Designing a minibinder for a bacterial DUF4007 domain-containing protein

Target, the DUF4007 domain-containing protein: MKFNKNRVAFGRHESFALRYGWLTKGYNALVFEPNFFKSEDATTVLGVGKNMVNAIKYWLTASQLINDNKQEPTTLGKLIFDKEKGYDPYLEDEATIWLIHWLLASNAENSTAIFWFFNKFHKAGFTGLEVQTALKDFVKDQVETKVSATTLKNDAQLVLRMYTPSKANAKTPVEEALDSPLSLLRLIGTGSSSKHYLSKPEEREHLPLGVLGFAVTKLMKDKGVSSLPIEDLMYAKDDFAAPGAIFRLTENALVTKLEQLVNYLPGKLTIRETAGIHQLYILDDKIKPVNYLSKHYKDSIKGVAA

Starting binder: SFRRRIERLFRFLRRFRRRYRDRFRGPPGFKDFRKFWEEFYKELRKFFRRLRRREEREEEEEEQ

Structure prediction before any mutation:
Amino acid sequence: MKFNKNRVAFGRHESFALRYGWLTKGYNALVFEPNFFKSEDATTVLGVGKNMVNAIKYWLTASQLINDNKQEPTTLGKLIFDKEKGYDPYLEDEATIWLIHWLLASNAENSTAIFWFFNKFHKAGFTGLEVQTALKDFVKDQVETKVSATTLKNDAQLVLRMYTPSKANAKTPVEEALDSPLSLLRLIGTGSSSKHYLSKPEEREHLPLGVLGFAVTKLMKDKGVSSLPIEDLMYAKDDFAAPGAIFRLTENALVTKLEQLVNYLPGKLTIRETAGIHQLYILDDKIKPVNYLSKHYKDSIKGVAA
Amino acid sequence: SFRRRIERLFRFLRRFRRRYRDRFRGPPGFKDFRKFWEEFYKELRKFFRRLRRREEREEEEEEQ
């Protein structure tokens, strides 16, 4: 979750945005056949061209569902996508789309453009050229790896394509889910002109508490801290991912959701005001971030989540 | 509203998959994997076309 100047990834998606079913397809194929993505028949099995096979492999890596070096599932990939025991192997719960967004936008090493956009690009209204220019400036100033201008242009355009609903399909969100499932979250929208984009903090009433709880507790454990100011969850600090920024929450929305989160898994977290500063505390040093995901999915099956 | 359309989308995905999962008795074996996804997308597109035609009829009736 921490940005490192020497550990970045651009252009690995072959300019193909993540599409519905790609994670499920690629995950299941890899589980059935070790080293599947090196197989001669990968294109035939997945029903796509060679560049899209590479894109599917990349998106599984960037979303932290597989280990690219070992060509095998991660623990999180198994938790969600396992055919028999996975919580949502076919992406039938919107919460899983929110989770995938967090996993991409917190992955500074393998998903650098998405990490940068959500954690470090703070304009609420902008053009595609402004995003492209800002990304080039970020890479020039902060990245020690050489990256071509064409690659950065393509990555900036891809972020917008993945997260922005098409104006032509505004009435048919079902068809948009096939081509751009992350756009369903509405974290990036268009203004009155198709060349103007909006990505502003909002209440995000439909961000699931289980996803937020996973994100926040995972971040605190990765930082090695048992407490932090709530402000550190809103703004990327010390090059760490910021859940408030990634989910495009207002500060008030984050505080309200964290208060709800305290009651979501009793005895795990608390909020205290110390010297006028609201801080989030881990009460149970054996806290497991994945238990927030498990609670969400189990509650959804029982129909008790509202 | 947009929120209701998103909720309707995820209900359709769950119902749609359950219907076609029963027809195929779950995900097929490795050799049939591509065929499964081709049929899934094909049937899903049929549902989208029917939904869109229903919305067009409702809009025409409101204009009358």

Nothing here is measured in a lab: every structure and every effect on binding is a computer prediction.

1. Binding after R17M+F33L+R34W+E55D is predicted to be weaker. In the starting design, binder Arg17 in helix 1 forms a salt bridge with target Glu92, while Phe33 in helix 2 rests against target Lys25 and Asn28. Methionine cannot keep that bridge and leucine offers less surface, but the variant has no reliable placement, so no single swap can be blamed. The starting design remains the template, the best so far on which each variant is built.

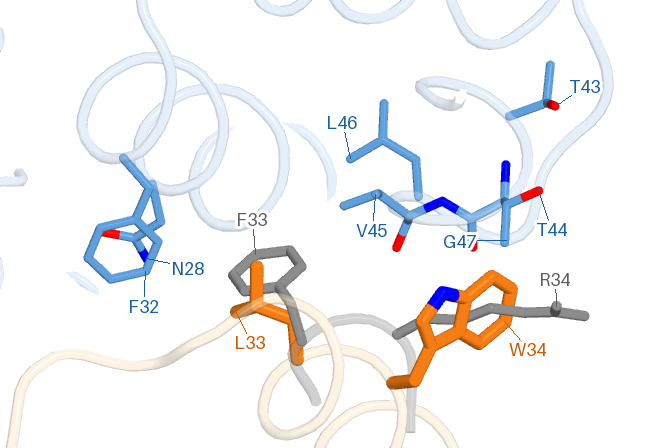
F33L and R34W near target Asn28, Phe32 and Thr44, laid onto the earlier pose, with old side chains gray, new ones orange and target residues blue. Dashes in these pictures mark polar contacts in a single prediction; a bond that most other predictions lack is treated as absent in the text.

2. If I6L is introduced, binding is expected to improve. Binder Ile6 in helix 1 touches target Leu184; leucine keeps that contact and adds Val174. The two side chains are the same size, so branching farther from the backbone probably suits this nonpolar patch. This variant becomes the template.

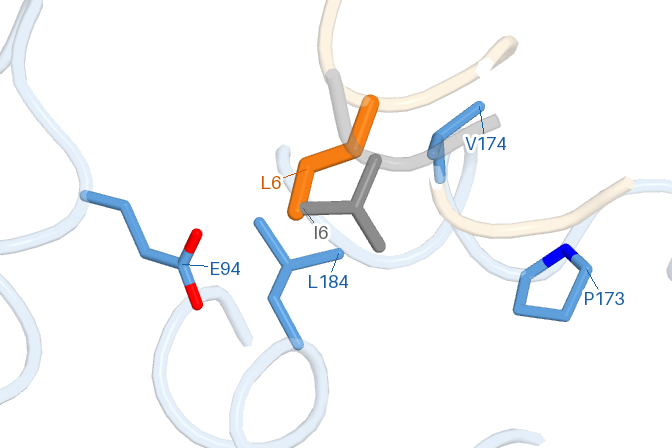
I6L beside target Val174 and Leu184.

3. F30K raises predicted affinity. Early in helix 2, binder Phe30 lies against target Val45. Lysine instead meets target Phe32 and forms a salt bridge with Glu33, a plausible source of the gain. Binder Phe33 also picks up target Phe32 and Leu46, although Leu6 loses Val174 and Tyr41 loses Leu178. The swap is kept.

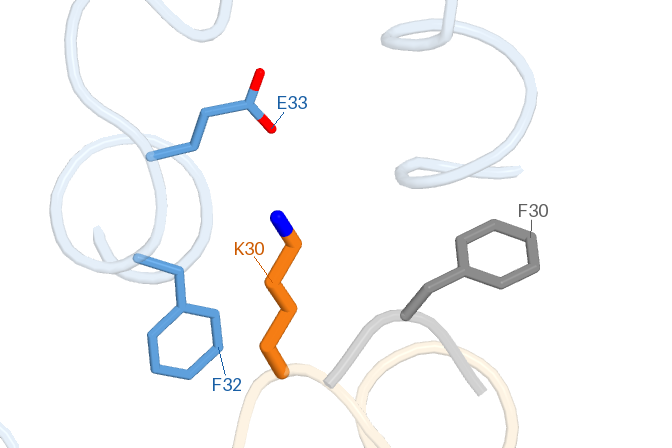
F30K beside target Phe32 and Glu33, with the old binder laid onto the new pose.

4. In the modelled complex, the L9K variant binds far less favorably than the template. Binder Leu9 in helix 1 contacts target Val174, and with lysine the binder cannot be placed with confidence. Pushing a charge into this nonpolar patch is the likely cost. Leu9 stays.

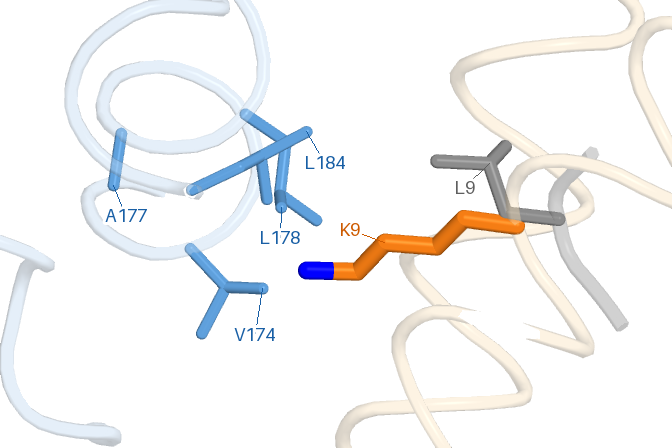
L9K near target Val174, Leu178 and Leu184.

5. Introduced into the template, R14K+R34E+F40W+L44Y produces a predicted loss in binding. Binder Lys14 still touches target Glu92 but lacks arginine's hydrogen bond to its backbone. In helix 2, Glu34 and Trp40 keep their predecessors' partners, target Thr44 and Tyr20, while Tyr44 trades Leu178 for Tyr20. Binder Phe33 also loses target Phe32 and Leu46. Any of these changes could contribute, and all four swaps are dropped.

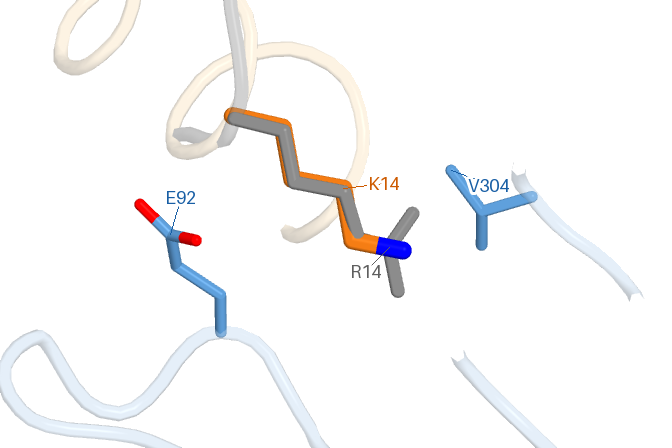
R14K near target Glu92 and Val304.

6. Binding after L6W is computed to be about the same. The bulky ring leaves target Leu184 for Ile97, and the binder shifts. Binder Arg5 gains a salt bridge to target Asp179, while Phe48 loses Val174 and Glu175. Gains and losses seem to cancel, and the template keeps Leu6.

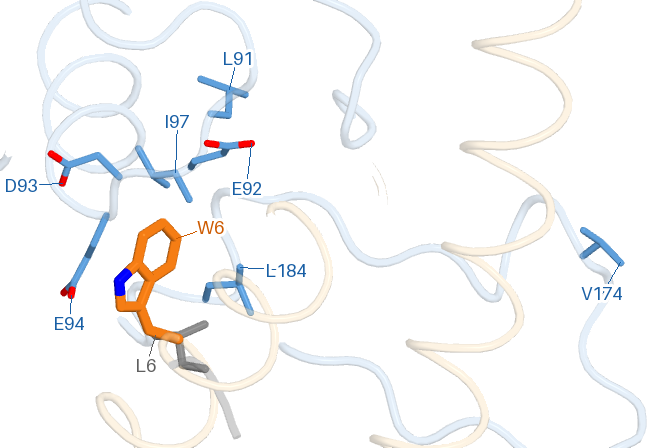
L6W among target Glu94, Ile97 and Leu184.

7. With F10L, binding should improve, according to the prediction. Binder Phe10 in helix 1 spans target Glu92, Asp93, Glu94 and Ile97, whereas leucine touches just the two glutamates. A smaller side chain may let the helix settle better: binder Arg5 now reaches target Asp179 and Leu184, and Leu6 reaches Glu94. The swap joins the template.

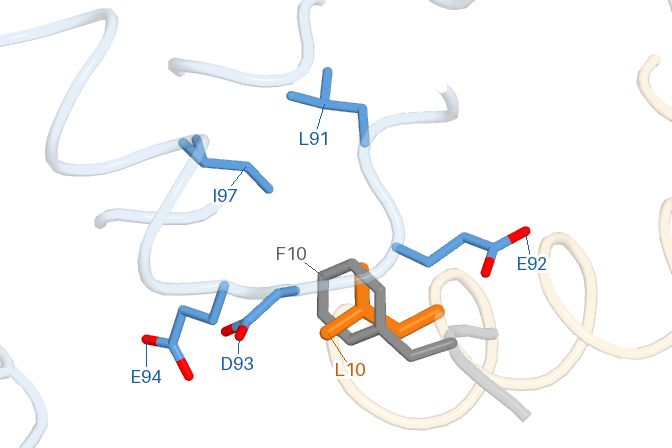
F10L beside target Glu92, Asp93, Glu94 and Ile97.

8. R5T+L6D+P28M+W37N sharply lowers predicted affinity. The variant yields no trustworthy arrangement, leaving only the old contacts to reason from. Threonine cannot replace binder Arg5's salt bridge, and Asp6 would put a negative charge beside target Glu94 and Leu184. Asparagine is much smaller than binder Trp37, which covers target Gly21, Thr24 and Lys25, and the loop loses Pro28, whose backbone hydrogen-bonds to target Lys83. These effects cannot be separated, and the template is unchanged.

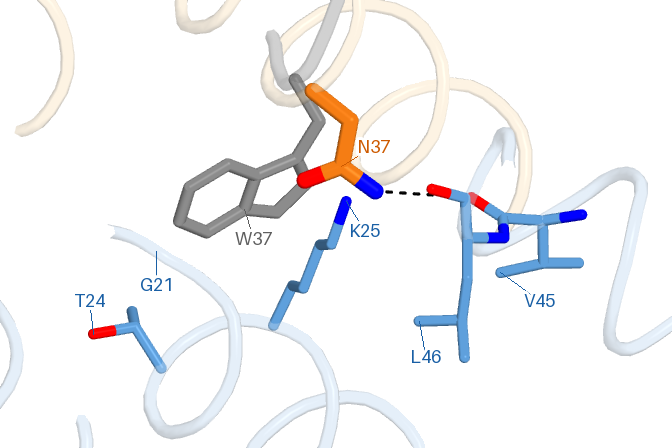
W37N near target Gly21, Thr24 and Lys25.

9. The L10M+F33Y+F48V+R49M variant is modelled as binding much less favorably than the template. Binder Phe33 nestles among target Lys25, Asn28, Ala29, Phe32, Val45 and Leu46. Tyrosine hydrogen-bonds to the Lys25 backbone but retains only Lys25 and Val45, suggesting a poor fit for its hydroxyl. Binder Met10 loses target Glu94, and Met49 gives up Val174, which Val48 picks up. Tyr33 is thus only one suspect, and none of the swaps is kept.

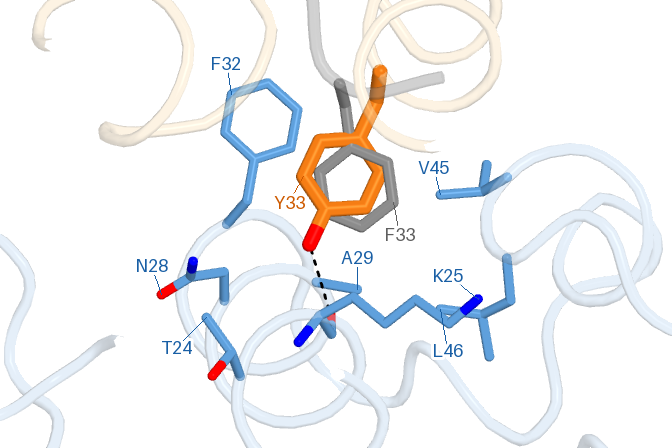
F33Y among target Lys25, Asn28, Phe32 and Val45.

10. Added to the template, F2E+L13G+L44F+F48K produces a large predicted gain in binding. Binder Glu2 stays beside target Pro165 and the oppositely charged Arg186, and adds Leu184. Gly13 largely gives up leucine's contact with target Tyr20, while Phe44 meets both Tyr20 and Leu178, perhaps using the freed space. Lys48 keeps target Leu178, adds Glu175 and forms a salt bridge with Asp179, which binder Arg5 releases. The binder shifts, bringing Leu9 against target Leu178 and Pro181. The credit belongs to the set, and all four carry forward.

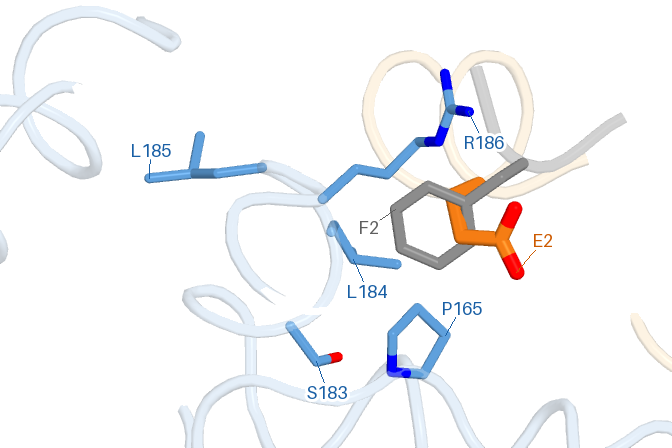
F2E beside target Pro165, Leu184 and Arg186.

11. Binding after G29S is predicted to be essentially unchanged. Neither residue at this binder loop position makes a lasting target contact, which fits the outcome, although binder Gly26 loses its backbone hydrogen bond to target Lys83. Gly29 stays.

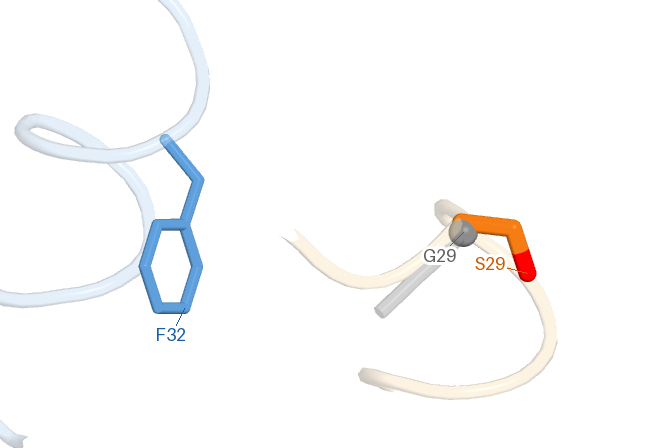
G29S near target Phe32.

12. If R23E is introduced, binding is expected to weaken greatly. Binder Arg23 in helix 1 has no persistent target partner, yet the variant cannot be positioned reliably. Contacts do not explain this; the charge reversal might disturb the binder's fold or its longer-range attraction to the target. The swap is dropped.

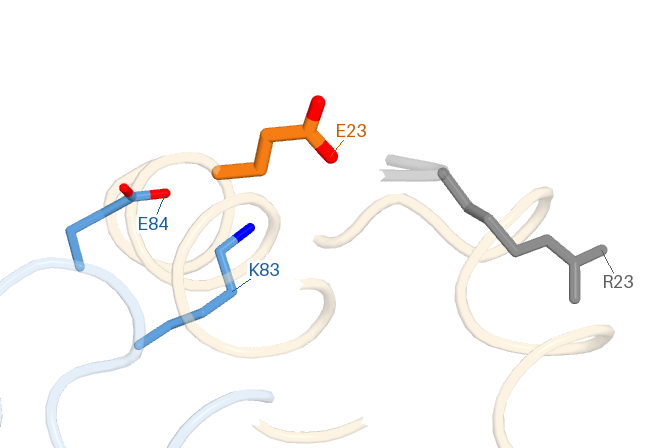
R23E near target Lys83 and Glu84, laid onto the earlier pose.

13. L9Y+Y41T+F47W+E55F lowers computed affinity by a wide margin. No dependable binding geometry emerges. Binder Leu9 sits among target Tyr20, Leu178 and Pro181, and Phe47 also touches Leu178, so larger rings may crowd this patch. Threonine is probably too short to replace binder Tyr41's hydrogen bonds to the backbone of target Tyr20 and Trp22. Binder Glu55 only grazes target Val174. The cause is unresolved, and the template stands.

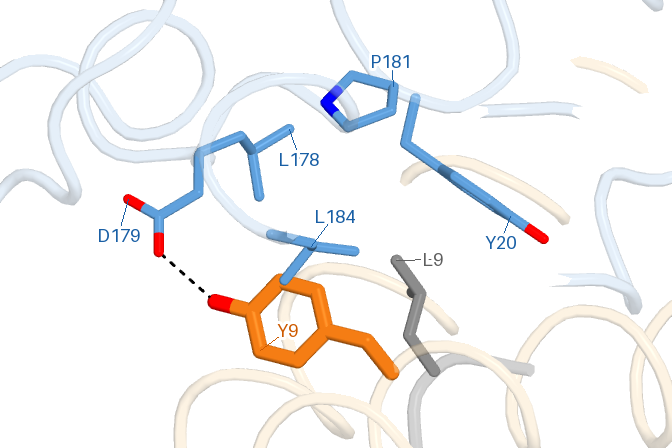
L9Y among target Tyr20, Leu178 and Pro181.

14. In the prediction, the Y20M variant binds far less favorably than the template. This is the binder's own Tyr20, in helix 1, and neither it nor methionine holds a target contact. Even so, the binder shifts: Gly26 and Arg34 lose hydrogen bonds to target Lys83 and Thr44, and Lys30 loses contact with Asp41. The tyrosine may support the binder's shape indirectly, and it is retained.

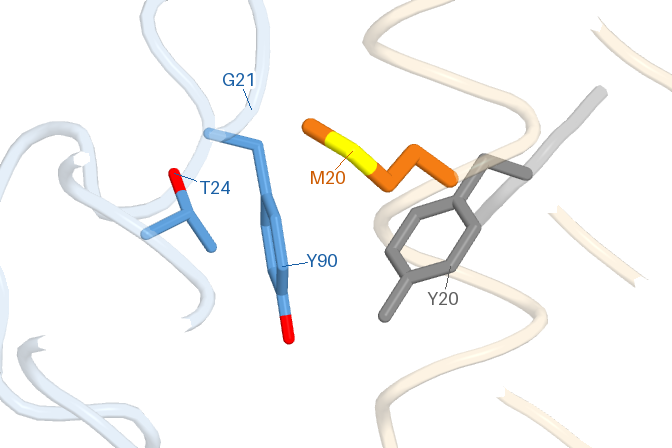
Y20M near target Gly21, Thr24 and Tyr90, with the old binder laid onto the new pose.

The best design is variant 10, carrying F2E+I6L+F10L+L13G+F30K+L44F+F48K. It is predicted to bind far better than the start, with a confidently modelled interface.

Final binder: SERRRLERLLRFGRRFRRRYRDRFRGPPGKKDFRKFWEEFYKEFRKFKRRLRRREEREEEEEEQ

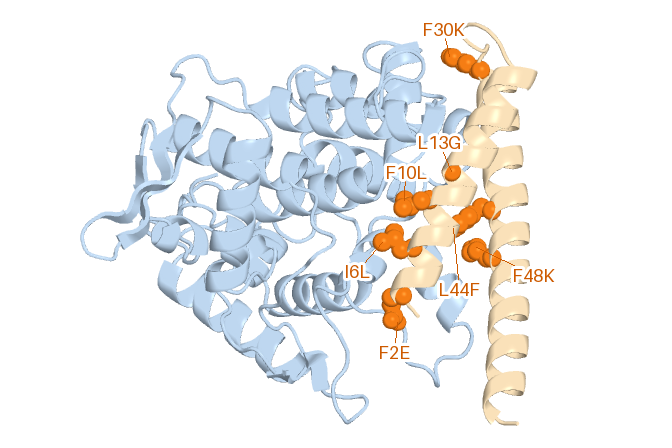
The final complex, with the target pale blue, the binder pale orange and side chains that differ from the start as orange spheres.

The predictions favor nonpolar cover over target Tyr20, Val174, Leu178, Pro181 and Leu184, supplied by binder Leu6, Leu9, Phe40, Phe44, Phe47 and Leu51. They prefer leucine to phenylalanine at binder position 10. Around target Lys25, the best design keeps the aromatic Phe33, Trp37 and Tyr41, with Tyr41 also hydrogen-bonding to the target backbone.

Positive side chains meet the target's acids: binder Arg3 pairs with Glu94, Arg17 with Glu92, Lys30 with Glu33 and Asp41, Lys48 with Asp179, and Arg52 with Glu175. Of these, only Lys30 is tested alone, and Glu2, Gly13 and Phe44 likewise have support only as part of a set.

The predictions argue against lysine at binder position 9, glutamate at 23 and methionine at 20; a residue that makes no target contact is not necessarily free to change.